# Reshaping a minibinder for RidA

The target is the enamine deaminase RidA.

Target sequence: MGIGDVAAQTEQVLKNIEATLAAAGARLEHVVKWTVYVVHGHSARAGFEVFMRYGGKRGKPPALTVVFVAALADPNFLVEIEAIAVVPEP

Starting minibinder: DDDDDDDDSGPALTIDLKKDPKGKKTLTIRASAQKVKIKKVAKRLKKILKKHFPGAESIEIDIDDDDDDDDVRLFLRFPDDDSFFFFRFR

A model of the two together, with the target as the first chain:
């Protein structure tokens, strides 16, 4: 139950992040740090596999931190992701 | 269905943009799995940029109401360089 939900939620989170990066003139490859928050008791494996599909893995790999938390602010959410990107110059 | 209480909503998406003294721009994005509404993203990005860069010369939000799709364009111009953010979401 939670594994399927984590993967779907991770995909939506990454879509939200990608749209915001694009608005700033950046792409997922410009992310230098990822922080993933997963609700304890749920597997991060399915979300990690979705994350690896979206994430870049060439040259300079971004730093990655995975944290298990008791809950997120909305109890319906099992995953939250923070991305720090360096916006490229024109 | 879109609600008109977007000033009350808890954030599905947190955006922080910082410019260091050398002009390097760092974008921090924190996102949940909540589907973001394009109008709310544009409005919040405008507020965030105005708060963090009070010297921004102009902030324009262009919402294309003539199409079947929700197409929002956001242009921001900064006085000390010609950089701008362009956001398009469907």
């Amino acid at each position: 139950m939670g594994i399927g939900d984590v993967a779907a939620q991770t995909e939506q989170v990454l879509k939200n992040i990608e749209a915001t990066l694009a608005a700033a003139g950046a792409r997922l490859e410009h992310v230098v740090k990822w922080t993933v928050y997963v609700v304890h008791g749920h597997s991060a494996r399915a979300g990690f596999e979705v994350f690896m599909r979206y994430g870049g893995k060439r040259g300079k790999p971004p730093a990655l931190t995975v944290v298990f938390v008791a809950a997120l602010a909305d109890p319906n959410f099992l995953v939250e992701i923070e991305a720090i990107a360096v916006v490229p110059e024109p | 269905d879109d609600d008109d209480d977007d000033d009350d909503s808890g954030p599905a998406l947190t955006i922080d943009l910082k410019k260091d003294p050398k002009g390097k721009k760092t974008l921090t994005i924190r996102a949940s799995a909540q589907k973001v509404k394009i109008k709310k993203v544009a409005k919040r990005l405008k507020k965030i940029l105005k708060k963090h860069f009070p010297g921004a010369e102009s902030i324009e939000i262009d919402i294309d109401d003539d199409d079947d799709d929700d197409d929002v364009r956001l242009f921001l111009r900064f006085p000390d360089d010609d950089s701008f953010f362009f956001f398009r979401f469907r």

All structures and binding changes here are computational predictions, not laboratory measurements.

## The binder's second strand and adjoining loop

What happens on changing leucine 27 to phenylalanine and alanine 33 to lysine?

Prediction: Binding weakens. Originally, Leu27 rests against target Leu21, and Ala33 against target Gln9 and Phe77. Either larger side chain could crowd its site, but the mutant cannot be placed reliably, so the cause is uncertain.

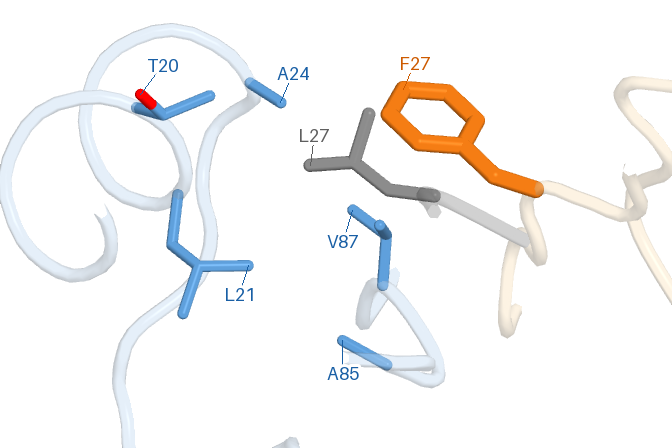
Leucine 27 to phenylalanine near target Leu21 and Ala85, with the old side chain gray, the new one orange and target residues blue. These views use one predicted model apiece and draw its polar contacts as dashes; the text counts only contacts that most of the models share.

What about lysine 24 to arginine with alanine 33 to proline?

Prediction: This mutant binds more tightly and becomes the baseline. Position 24 loses its contact with target Val86, while Pro33 keeps alanine's partners and adds target Val13 and Val79. Proline's ring may fill this largely nonpolar site and stiffen the loop, though neither substitution is tested alone.

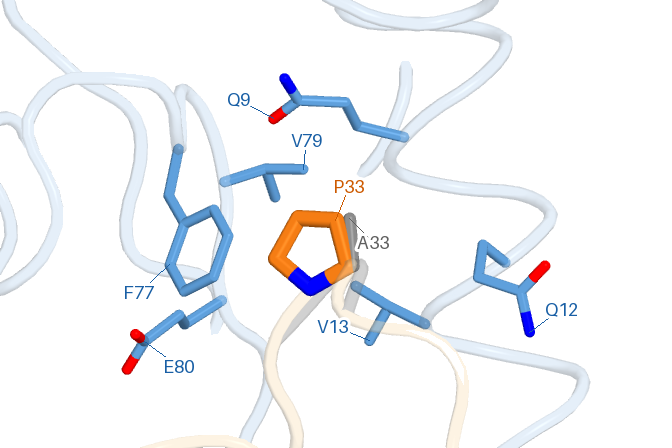
Alanine 33 to proline beside target Gln9, Val13, Phe77 and Val79.

How do isoleucine 29 to phenylalanine and proline 33 to tyrosine fare?

Prediction: Binding is far weaker. Baseline Ile29 lies against target Thr20 and Leu21, and Pro33 is closely surrounded. Aromatic rings may be too large for one or both sites, but no dependable complex emerges to confirm that.

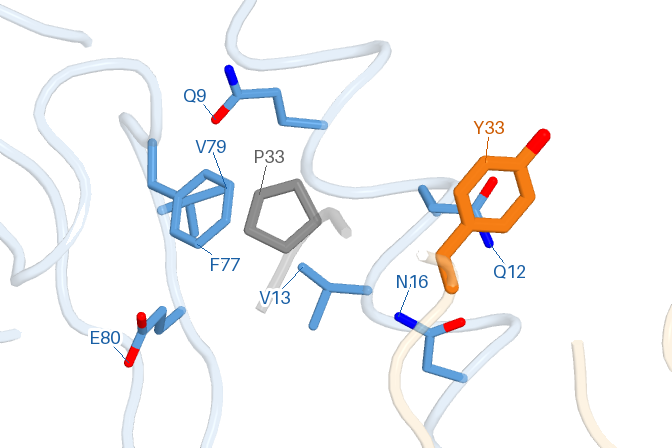
Proline 33 to tyrosine, overlaid on the baseline pose near target Gln9, Val13 and Phe77.

What follows from lysine 25 to leucine and leucine 27 to valine?

Prediction: The pair strengthens binding and is carried forward. Both positions keep their backbone hydrogen bonds, to target Val87 and Ala85 respectively. Val27 trades packing against target Leu21 for Ala85 and Val87. Valine favors strands, which may help the two backbones pair.

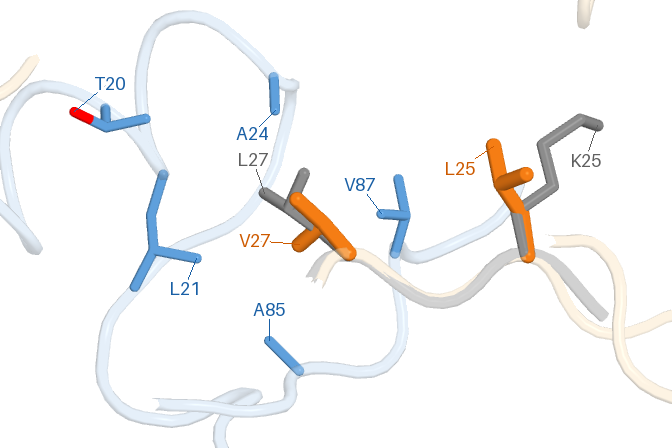
Lysine 25 to leucine and leucine 27 to valine near target Leu21, Ala85 and Val87.

What if we change arginine 30 to lysine, leucine 45 to arginine and leucine 49 to valine?

Prediction: The mutant binds more weakly. Arg30 forms a salt bridge with target Glu80 and meets target Tyr37 and Glu82, whereas the shorter lysine only grazes the surface. In the binder's helix, position 45 loses target Thr20, Ala23 and Ala24, and position 49 loses its faint contacts. Any of these losses could matter.

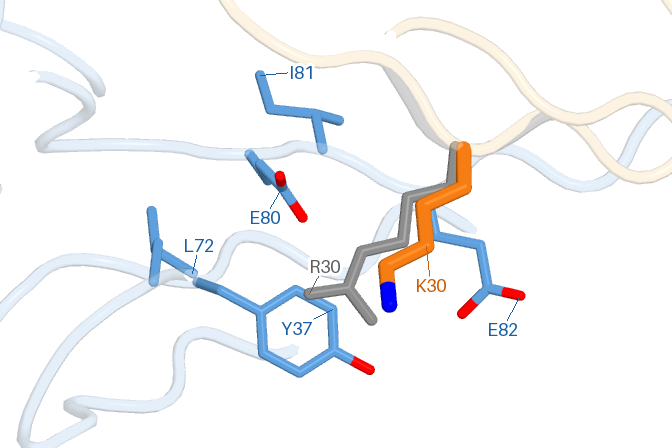
Arginine 30 to lysine beside target Tyr37, Glu80 and Glu82.

What does alanine 31 to leucine do alone?

Prediction: It greatly weakens binding. Ala31 tucks against target Ile17 while its backbone hydrogen-bonds to target Ile81. The mutant has no reliable placement, suggesting that leucine cannot fit while the strands stay paired.

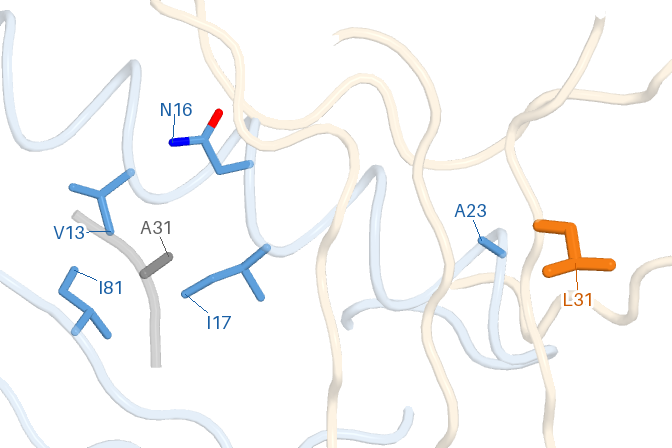
Alanine 31 to leucine, overlaid on the baseline pose near target Ile17 and Ile81.

And threonine 26 to valine with valine 27 to leucine?

Prediction: Binding is about the same, so the baseline stays. Leu27 regains target Leu21 but gives up packing on target Ala85 and Val87, and position 26 loses target Val86. Either aliphatic residue seems acceptable at 27.

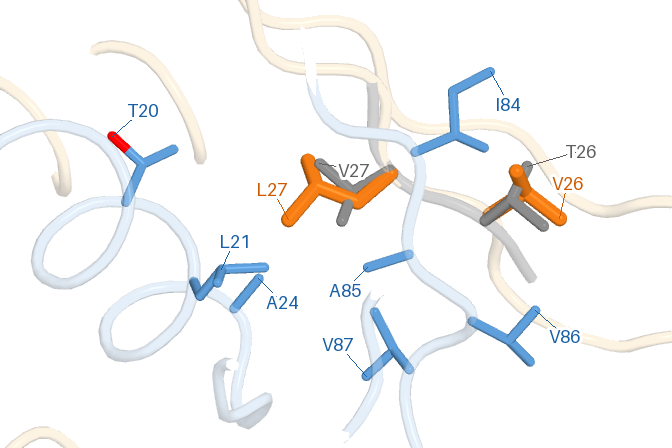
Threonine 26 to valine and valine 27 to leucine near target Leu21, Ala85 and Val86.

## Around the target's C-terminal end

What comes of leucine 25 to phenylalanine, serine 32 to aspartate and phenylalanine 87 to histidine?

Prediction: This is a far poorer binder, with no trustworthy pose. In the baseline, Leu25 contacts target Val87, Ser32 meets target Phe77 and Glu80, and Phe87 lies on target Gly25, Arg27 and Pro88. Aspartate might repel that glutamate, but the three effects cannot be separated.

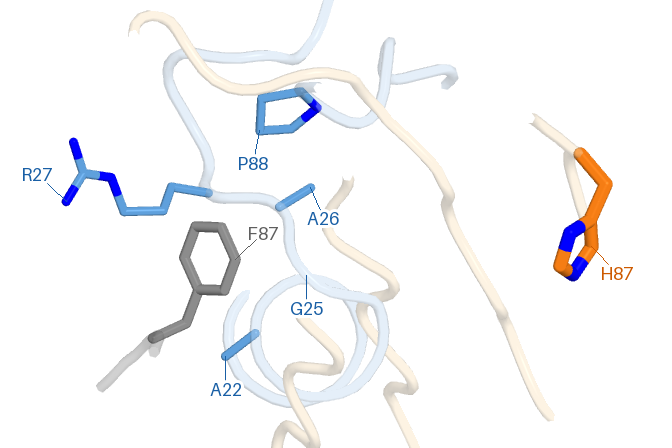
Phenylalanine 87 to histidine, overlaid on the baseline pose near target Gly25, Arg27 and Pro88.

How does leucine 25 to phenylalanine fare alongside leucine 17 to glutamine?

Prediction: Binding weakens. Phe25 preserves the contacts with target Val87, but binder Val27 stops packing against target Ala85. Position 17 has no lasting target contact either way, so glutamine might instead disturb the binder's own fold.

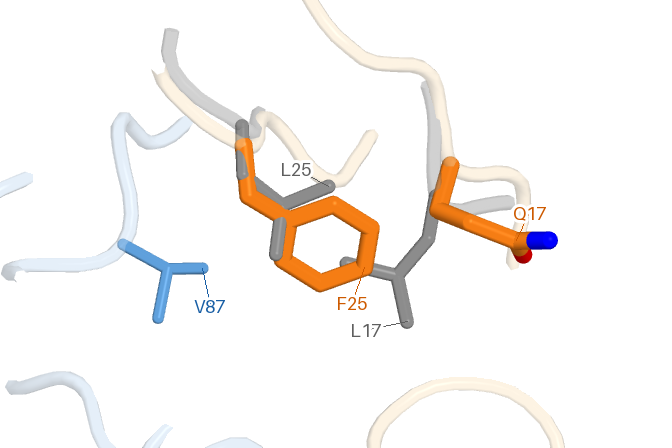
Leucine 25 to phenylalanine and leucine 17 to glutamine, with target Val87.

What about arginine 24 to valine and phenylalanine 85 to lysine?

Prediction: Binding hardly changes, and neither is kept. Position 24 brushes target Val86 before and after, and position 85 stays against target Pro90. These sites appear to tolerate quite different chemistry.

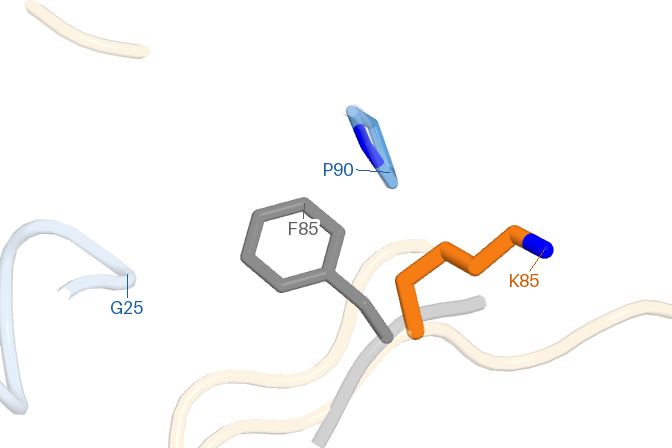
Phenylalanine 85 to lysine near target Gly25 and Pro90.

## Along the target's helix

What is the effect of glutamine 34 to valine?

Prediction: Binding is essentially unchanged, so glutamine stays. Both residues touch target Phe77 and hydrogen-bond to target Asn16. That bond uses the binder's backbone, which may explain the tolerance.

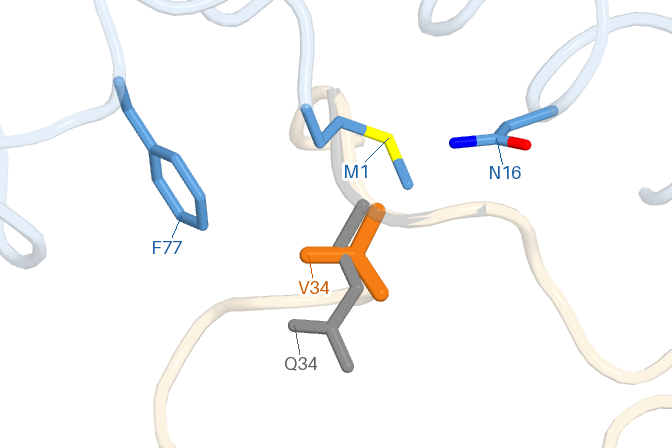
Glutamine 34 to valine beside target Asn16 and Phe77.

How about isoleucine 29 to methionine with phenylalanine 87 to histidine?

Prediction: The mutant binds about as well and is set aside. Flexible Met29 adds target Ile17 to isoleucine's partners, while His87 keeps target Gly25 but loses Arg27 and Pro88. Gains and losses may cancel.

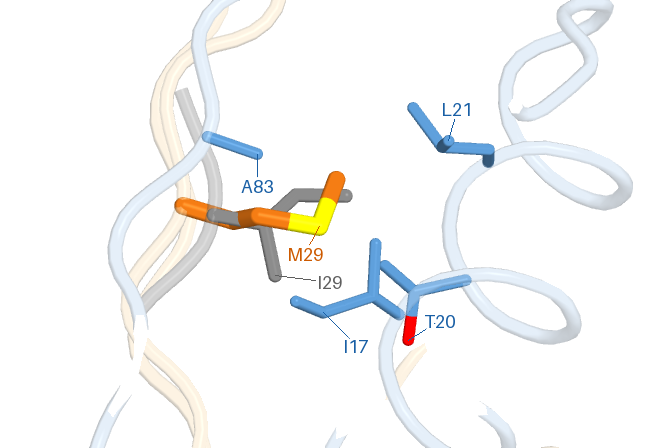
Isoleucine 29 to methionine among target Ile17, Thr20, Leu21 and Ala83.

## The binder's loops and sheet

What happens on changing aspartate 67 to proline?

Prediction: Binding strengthens, giving a new baseline. Neither residue makes steady contact with the target, so the effect is presumably indirect, perhaps through stiffening an acidic loop or removing a charge. Elsewhere, binder Ile38, Ala42 and Lys46 gain contacts with target Asn16, Ala19 and Ala23, while some others disappear.

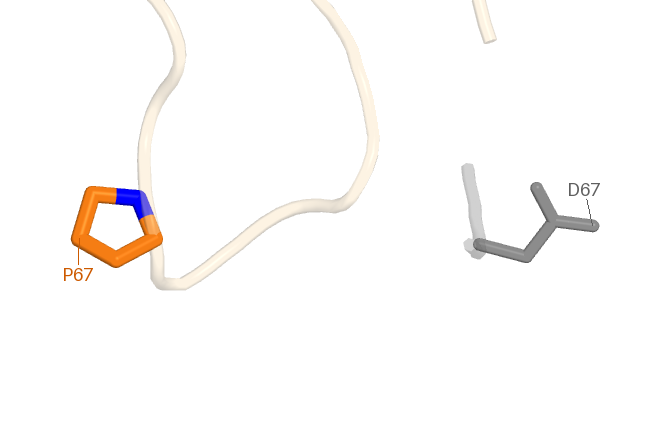
Aspartate 67 to proline, with no target residue close enough to draw.

What does glycine 10 to asparagine do?

Prediction: It weakens binding sharply. This loop position also lacks steady target contact before and after, yet the helix contacts just gained vanish. Glycine may permit a backbone shape the binder needs, but direct contacts do not explain the result.

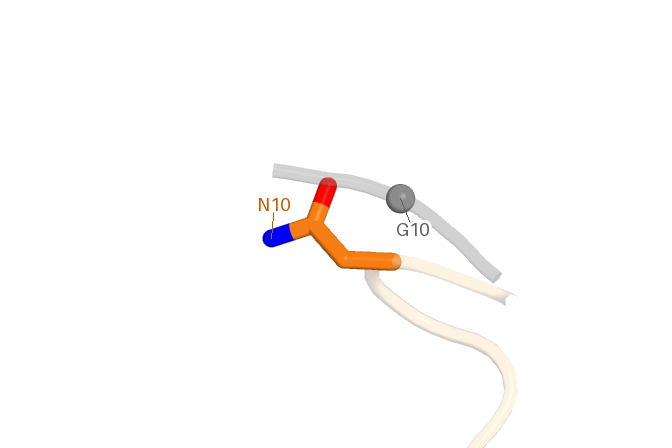
Glycine 10 to asparagine, with no target residue within drawing range.

What follows from isoleucine 15 to glutamine and threonine 28 to tryptophan?

Prediction: The mutant binds much more weakly. Ile15 rests on target Thr20, which polar glutamine only skims. Thr28 meets target Glu82 and Ile84, while tryptophan retains just the latter. Lost nonpolar packing, added bulk or both could be responsible.

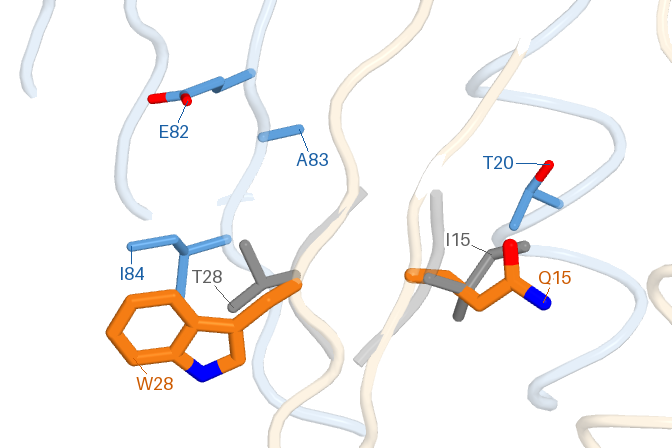
Isoleucine 15 to glutamine and threonine 28 to tryptophan near target Thr20, Glu82 and Ile84.

How do isoleucine 15 to valine, serine 32 to alanine and valine 41 to isoleucine fare?

Prediction: Together they strengthen binding and join the baseline. Val15 keeps target Thr20. Ala32 stays against target Phe77 and Glu80 and recovers a backbone hydrogen bond to target Asn16. Position 41 has no persistent target contact in either form. These modest changes may refine the fit, though none can be credited individually.

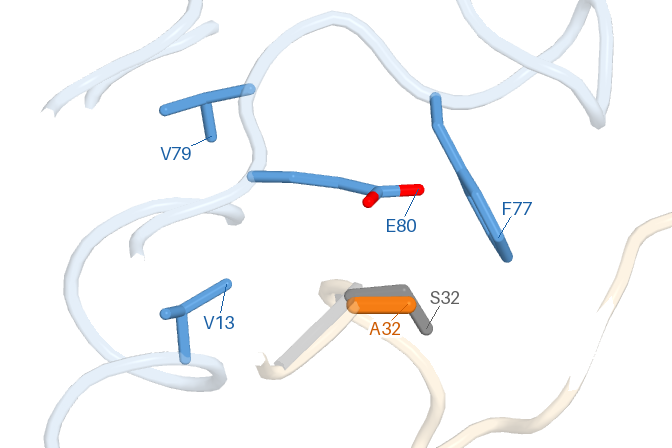
Serine 32 to alanine beside target Val13, Phe77, Val79 and Glu80.

What about serine 9 to threonine with alanine 31 to tryptophan?

Prediction: This is a much poorer binder, and its position on the target is unresolved. Baseline Ser9 touches target Asp74, and Ala31 sits against target Ile17. Given the leucine result at 31, tryptophan's bulk is the likelier cause, although threonine may contribute.

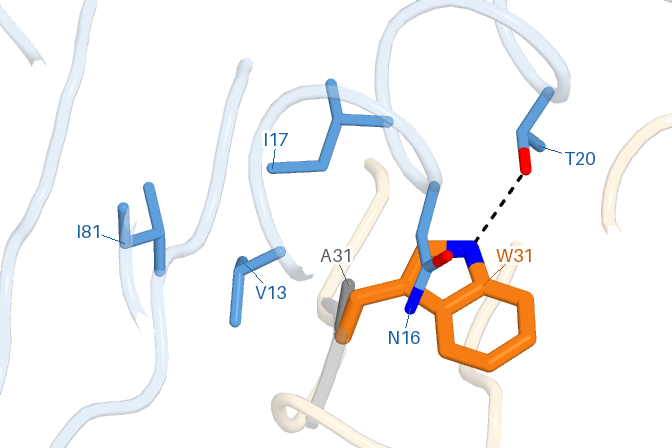
Alanine 31 to tryptophan, overlaid on the baseline pose near target Asn16, Ile17 and Ile81.

## What RidA wants from a binder

The best design carries Val15, Arg24, Leu25, Val27, Ala32, Pro33, Ile41 and Pro67, and is predicted to bind far more tightly than the start.

Final sequence: DDDDDDDDSGPALTVDLKKDPKGRLTVTIRAAPQKVKIKKIAKRLKKILKKHFPGAESIEIDIDDDPDDDDVRLFLRFPDDDSFFFFRFR

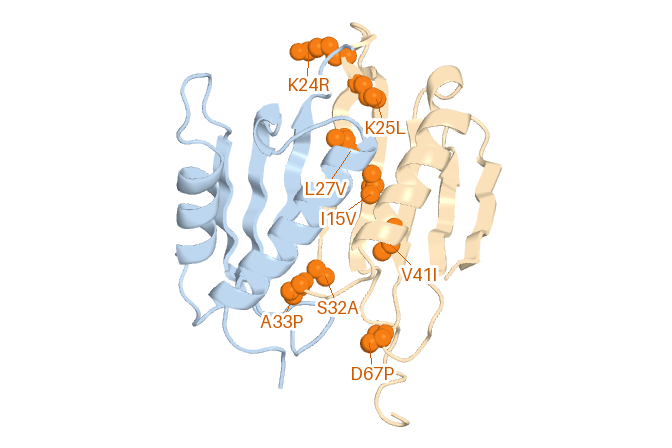
The final complex, with the target pale blue, the binder pale orange and side chains that differ from the start as orange spheres.

The predictions favor a binder strand whose positions 25, 27, 29 and 31 pair through the backbone with target Val87, Ala85, Ala83 and Ile81. Its preferred side chains are nonpolar and carefully sized: leucine at 25, valine or leucine at 27, isoleucine or methionine at 29, and alanine at 31.

Next to that strand, the favored design places compact Ala32 and Pro33 against target Phe77, with backbone hydrogen bonds from positions 32 and 34 to target Asn16. Binder Val15, Ile38 and Leu49 provide nonpolar cover for the target's helix. Away from the contact surface, glycine at 10 and proline at 67 are preferred.

The predictions argue most clearly against bulk at binder position 31 and asparagine at 10. Evidence from combined substitutions also cautions against aromatic residues at 25, 27, 28, 29 and 33, aspartate at 32, polar replacements at 15, 17 and 45, and giving up Arg30.